Mutating a minibinder against a cupin domain

The surface that this binder covers is made largely of loops, rich in histidine and backed by β-strands that supply mostly nonpolar side chains. It belongs to a cupin type-2 domain-containing protein from Spirochaetota. All structures and binding effects described here are computed, and none has been measured.

Target sequence: MDYSINENDVPWTPHPTGLDGVEMKKLRSKENGTFQESIALVKIERGALVPSHIHQKEDDNLYILAGSGKMKVADKLYELKKGVQITVPAGIQHEIFDITEELLIYDVFAPGTF

Starting binder sequence: SEEDRRELLRILRVLAEAREEAEDPEIRREIEELMAKFERALRNGEAPDPDNIMRLIALIDAVEGVPV

The two are predicted to dock like this:
Amino acid sequence: MDYSINENDVPWTPHPTGLDGVEMKKLRSKENGTFQESIALVKIERGALVPSHIHQKEDDNLYILAGSGKMKVADKLYELKKGVQITVPAGIQHEIFDITEELLIYDVFAPGTF
Amino acid sequence: SEEDRRELLRILRVLAEAREEAEDPEIRREIEELMAKFERALRNGEAPDPDNIMRLIALIDAVEGVPV
């Protein structure tokens, strides 16, 4: 088992929903024996939209590595920029929009989902 | 519009793949129902309905997990 992974060895792939301008790198998933959480990098192009949705069973933990945008979580609005951390609890509606500079996100789901 | 048609076709491809991967028959049935709605929009030259987009994301998340 390799306990380390370099993101440069992981290709960007389309978001599973086919959302335009949204790509991911799976860093930890069932494919490499990780089941208690799932970990991805997510890249969202300037001007793209992640429409409102819910993760039924998982907390979605985002840490913003780069870029600028906005995120609505339930009835609250947050500005996204480097260093911002957002936890979206299971069942809570959220949307990412007004992306003025390409977002790069370190995204952790607990429990694991992919 | 041509953009709407391209988007609907992409959505239908994603749903078809999710249908094949879904293990829960209830989820497969829901995917098929949602596909019928997007197929109707495609036939009618309509834009994808935002409520159906929300359902799309929920179903794909249930089948394979989605980031963000």

The binder has 68 residues. In its first helix, R10 and V14 meet the target loop that runs from H15 to L19. Its third helix lies across that loop and a second one, which holds target P51, H53 and H55. The binder ends in a short tail, V66, P67 and V68, which reaches the target's strands. Each mutant is made from the best design so far and compared with it.

1. I57W in the binder is expected to leave affinity for the target about the same. Isoleucine at this third-helix position rests against target T17, P51 and H53. The larger tryptophan keeps these partners and adds target H15, L19 and V50. Elsewhere, binder P67 gains packing on target F109, while binder D61 and V66 each lose some, so the gains and losses may cancel. The mutation is not kept.

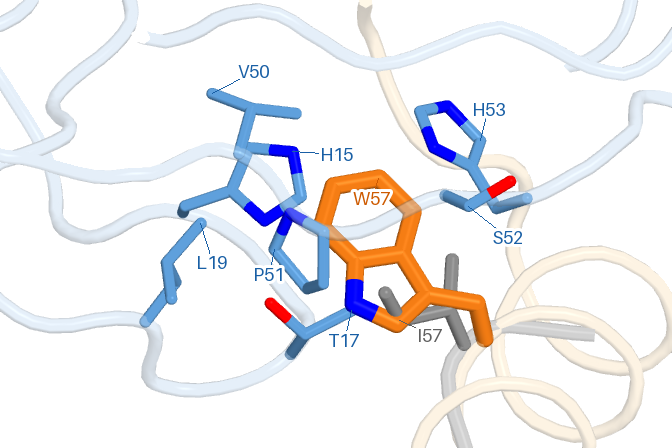
I57W near target H15, T17, L19, V50, P51 and H53, with the old side chain gray, the new one orange and target residues blue. The close-ups each come from a single predicted structure, whose polar contacts are dashed; some don't hold up in repeat predictions, and the text doesn't count them.

2. With E64F, predicted binding is essentially unaffected. Glutamate at the end of the third helix packs against target P16, whereas phenylalanine gives up that contact and only grazes target T113 and F114. A nonpolar ring generally helps when it is buried, and this one appears to find little cover. The binder retains E64.

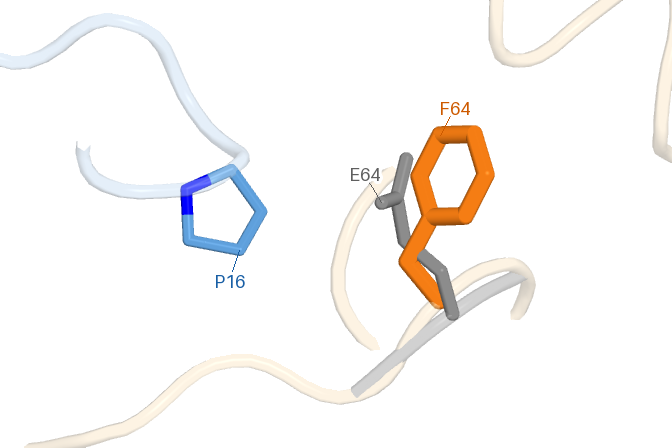
The binder mutation E64F beside target P16.

3. Against the target, the L56F mutant is predicted to perform better than the best design so far. Leucine in the third helix hardly reaches target T17, but phenylalanine packs against it, and binder M54 gains contact with target H53 and Q93. The longer, flat side chain probably closes a gap beside the threonine. L56F is carried forward.

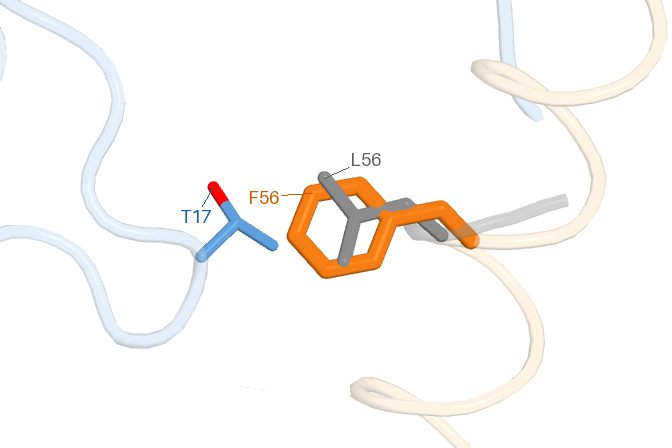
The binder mutation L56F beside target T17.

4. Modelled binding after D61L is far worse than that of the best design so far. The third-helix aspartate hydrogen-bonds to target H55, although it lies near the like charge of target E58. Leucine packs on target T17 and H53 and can bond to H55 only through its backbone. The binder shifts, and its R10 and V14 lose their hold on target G18 and T17. Aspartate's role in positioning the helix seems to outweigh any repulsion, and D61 stays.

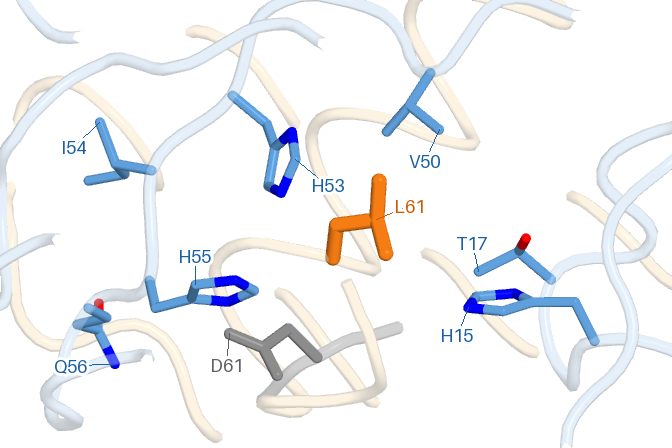
D61L with target residues including T17, H53 and H55.

5. A62E is expected to leave affinity roughly intact. This third-helix alanine has no lasting contact with the target, and glutamate merely brushes target K57. Opposite charges that meet loosely in water often contribute little, which may be the case here. The mutation is set aside.

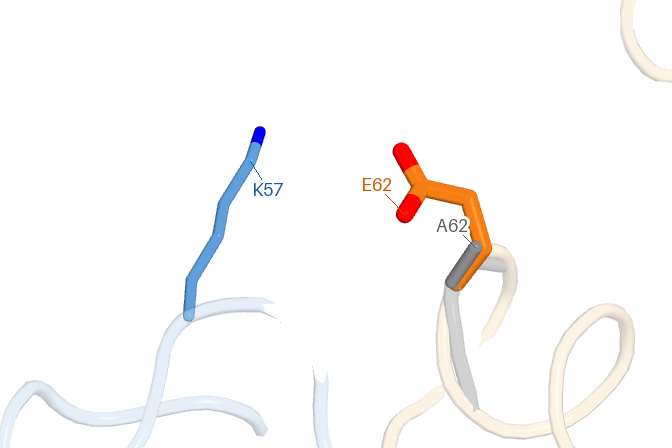
The binder mutation A62E beside target K57.

6. When I57W is made in the design carrying F56, computed binding hardly changes. Tryptophan again adds target H15, L19 and V50 to the partners of isoleucine. However, binder R10 loses its hydrogen bond to the backbone of target G18, and binder M54 loses contact with target S52 and H53. The wider footprint apparently comes at a price, and I57 remains.

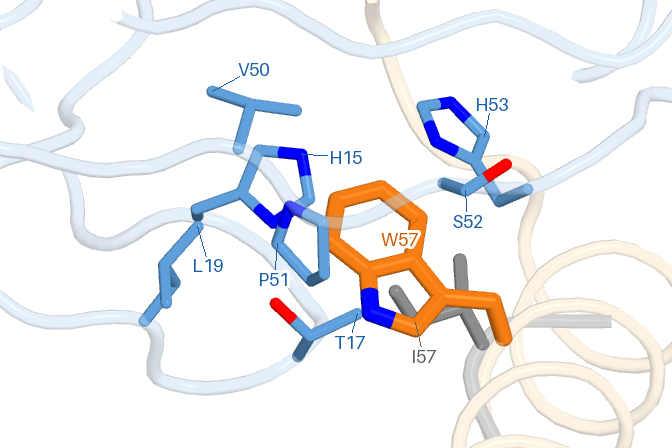
I57W among target H15, T17, L19, V50, P51, S52 and H53.

7. The I57W+V66A+P67V mutant is predicted to outperform the best design so far. Compared with isoleucine, W57 gives up target P51 and adds H15, L19 and H55. In the tail, V66 lay against target H15 and P16; A66 instead meets target H55, F109 and T113, with a backbone hydrogen bond to T113. V67 preserves the proline's backbone bond to target H15 and exchanges target V42 for F114. A smaller side chain and the removal of the proline ring may let the tail settle differently beside the tryptophan, but no single mutation can be credited. All three are carried forward.

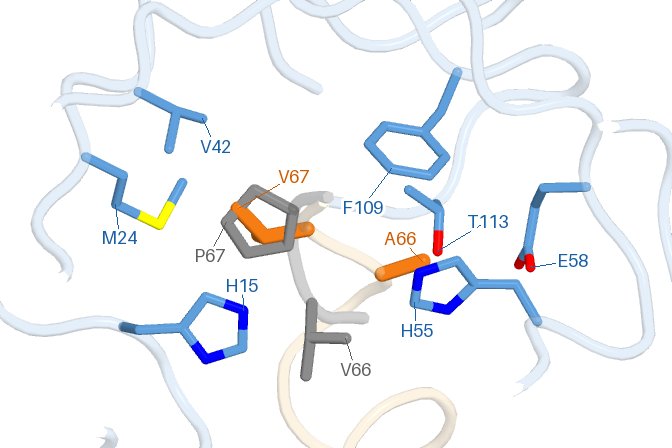
V66A+P67V with target residues including H15, M24, H55, F109 and T113.

8. Predicted binding after the reversion F56L is far worse than that of the best design so far. Phenylalanine sits against target T17, whereas leucine makes no stable contact, and binder R10 also loses its packing on target L19. This agrees with mutant 3 and suggests that the ring's reach still matters with the altered tail. F56 is retained.

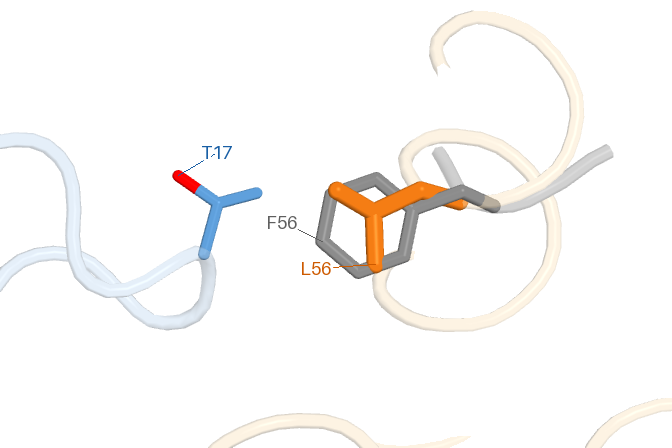
The binder mutation F56L beside target T17.

9. E64R in the binder is expected to raise affinity for the target. Both side chains pack on target P16, but arginine also hydrogen-bonds to its backbone. A proline's backbone offers a carbonyl oxygen, to which arginine can donate a hydrogen bond and charged glutamate cannot. This is the likely source of the gain, and E64R is carried forward.

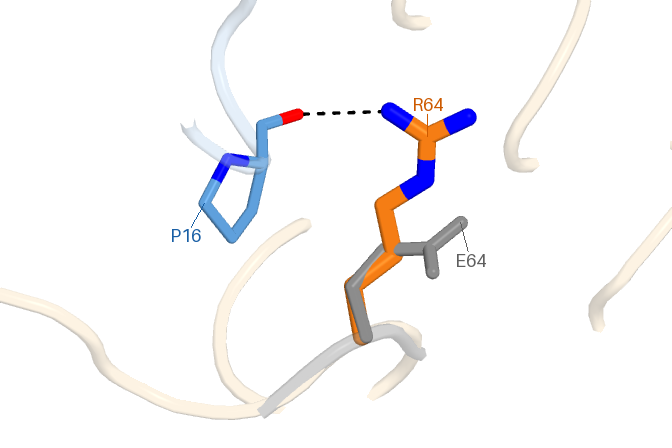
The binder mutation E64R beside target P16.

10. With I60D+A66L+V68L, predicted binding suffers greatly. No reliable arrangement of the complex emerges, so only the old contacts offer clues. I60 in the third helix covers target P16 and T17, where a charge could be costly to bury. A66 fits against target H55, F109 and T113. V68 touches target V42 and V50 while its backbone bonds to target H53, H55, H94 and D107. Leucines may crowd these sites, but the three effects cannot be separated. None of the mutations is kept.

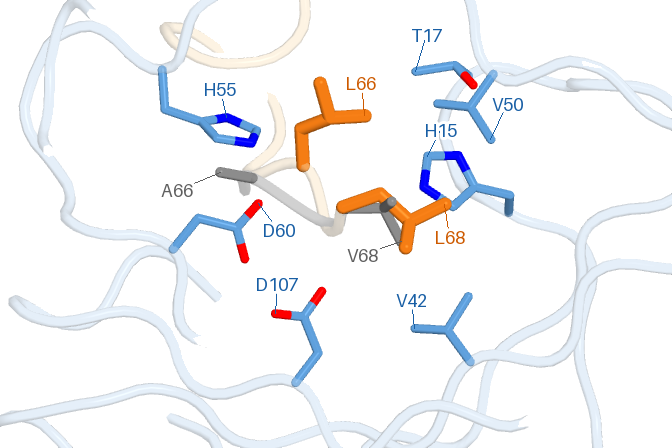
A66L+V68L with target residues including V42, V50, H55 and D107.

11. Against the target, the A66I mutant is computed to perform far worse than the best design so far. Isoleucine touches target T17 and H55 but loses the alanine's packing on F109 and T113, along with the backbone bond to T113. Binder W57 and D61 also part from target H55. The branched side chain seems too bulky for this spot and may displace its neighbours. A66 stays.

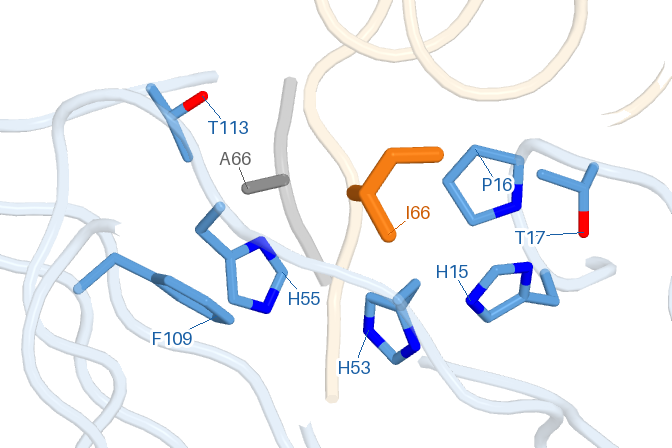
A66I with target residues including T17, H55, F109 and T113.

12. Modelled binding after R64Q is worse than that of the best design so far. Glutamine still rests on target P16 but makes no hydrogen bond to its backbone, and binder V68 loses its backbone bond to target H55. Glutamine can donate hydrogen bonds, so its shorter reach or lack of positive charge may be responsible. R64 is retained.

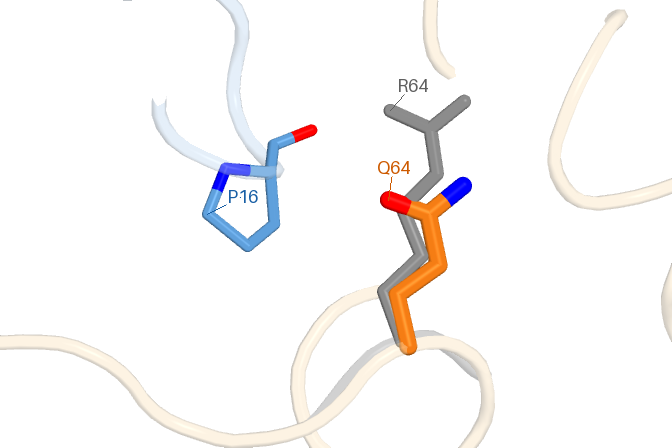
The binder mutation R64Q beside target P16.

13. D61A+V67I+V68I is expected to lower affinity for the target. A61 loses the aspartate's hold on target H55. I67 adds packing on target V42 and F109, while I68 trades target V50 for H15, L62, I96 and I105 and loses the backbone bond to H55. Binder W57 leaves that histidine as well. The extra nonpolar contact may fail to repay the losses around target H55, although no mutation is tested alone. All three are discarded.

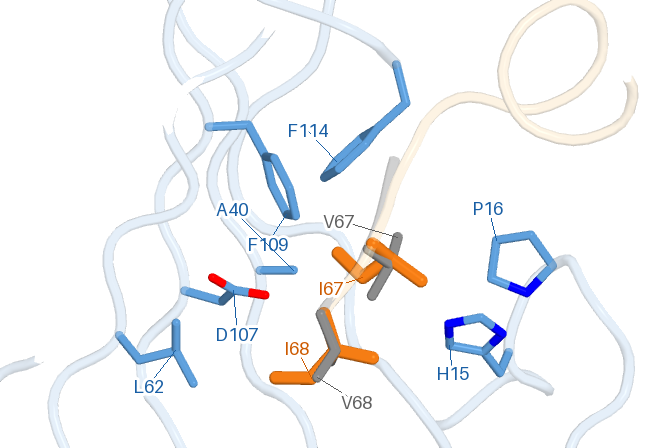
V67I+V68I with target residues including H15, L62, D107, F109 and F114.

14. With R10N+R64E+V67N, computed binding falls sharply, and the binder cannot be placed on the target with confidence. The mutations remove the first-helix arginine that meets target T17, G18 and L19, reverse the favorable change of mutant 9, and put a polar amide where valine lay among target H15, P16, M24 and F114. Each could contribute, in unknown proportions. The best design so far is unchanged.

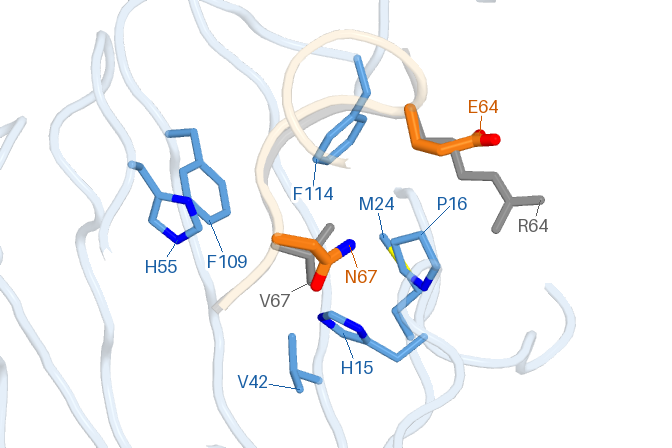
R64E+V67N with target residues including H15, P16, M24 and F114.

15. The A66Q mutant is predicted to perform far worse than the best design so far. Glutamine keeps the backbone bond to target T113 and adds a hydrogen bond to target H15, but no longer packs on F109 or T113. As in mutant 11, binder W57 and D61 lose target H55, and here D61 bonds to target T113 instead. Similar damage from a polar and a nonpolar replacement points to size as the cause. A66 stays.

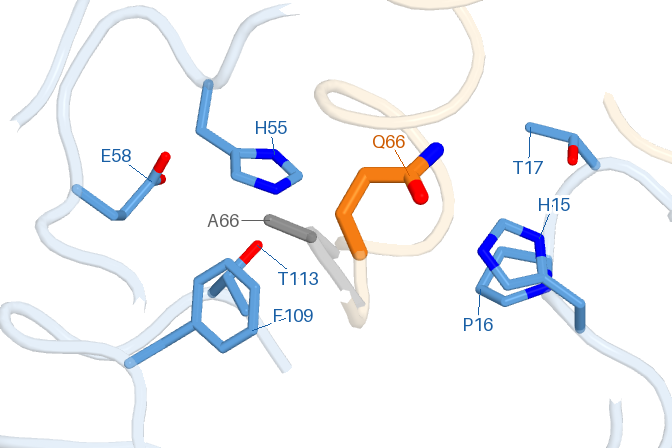
A66Q with target residues including H15, H55, F109 and T113.

16. Computed binding after R10Y is far worse than that of the best design so far. Like arginine, tyrosine hydrogen-bonds to the backbone of target T17 and touches G18, but it packs on T17 in place of L19. These modest changes in contact do not explain so large a loss. R10 is retained.

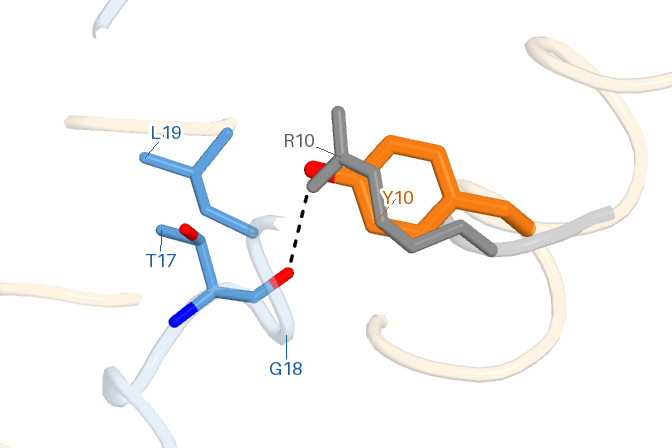
R10Y beside target T17, G18 and L19.

17. G65L in the binder is expected to lower affinity greatly. Glycine, in the loop just after the third helix, only skims target P16, T113 and F114, whereas leucine packs against target M24, T113 and F114. The added contacts do not account for the result. One possibility is that the tail needs backbone angles that glycine adopts more easily. G65 stays.

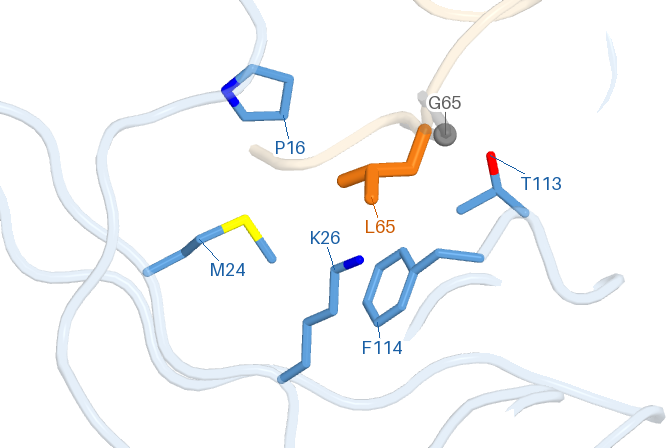
G65L with target P16, M24, K26, T113 and F114.

18. With R10A, predicted binding suffers. Alanine has no persistent contact with the target, so the arginine's bond to the backbone of target T17 and its packing on G18 and L19 disappear. Together with mutant 16, this suggests that the site suits a long, flexible, positively charged side chain, and that bulk alone is insufficient. The mutation is not kept.

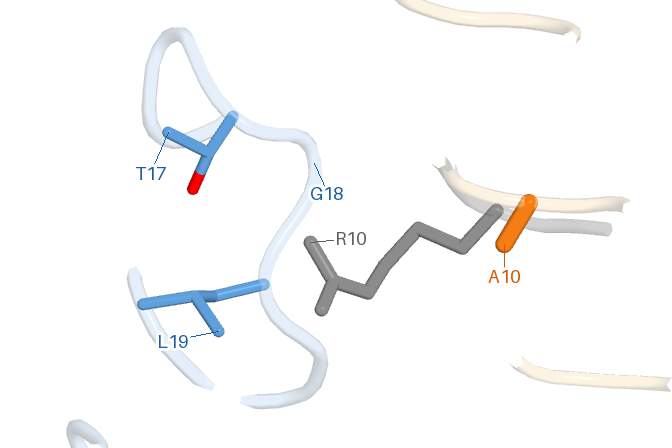
R10A beside target T17, G18 and L19.

The best design overall is mutant 9, which carries L56F+I57W+E64R+V66A+P67V. It is predicted to bind far better than the starting design, and its interface is modelled with confidence.

Final binder sequence: SEEDRRELLRILRVLAEAREEAEDPEIRREIEELMAKFERALRNGEAPDPDNIMRFWALIDAVRGAVV

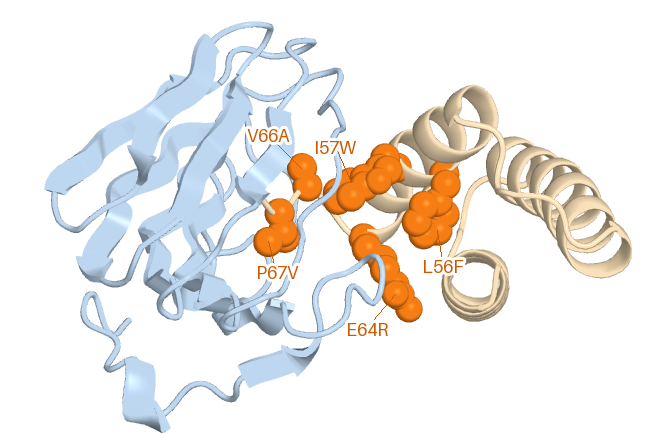
The whole final complex, with the target pale blue, the binder pale orange and the side chains that differ from the start shown as orange spheres.

The predictions favor a binder that covers the target loop from H15 to L19 with nonpolar side chains and bonds to its backbone with arginines. In the binder, F56 supplies an aromatic ring against target T17, alongside V14 and I60, while R10 and R64 supply the hydrogen bonds. They also favor keeping target H55 engaged by binder W57, D61 and A66, although tryptophan at 57 appears in an improved design only together with the tail mutations.

In the binder's tail, the favored pattern is glycine at 65, alanine at 66 and valines at 67 and 68, with the backbone bonding to target H15, H53, H55, H94, D107 and T113. The evidence for the valines comes only from combined mutations. The predictions argue against enlarging binder position 65 or 66, exchanging D61 for a nonpolar residue, returning F56 to leucine, or replacing R10 or R64. Added packing appears to be worth little on this target when it displaces hydrogen bonds already in place.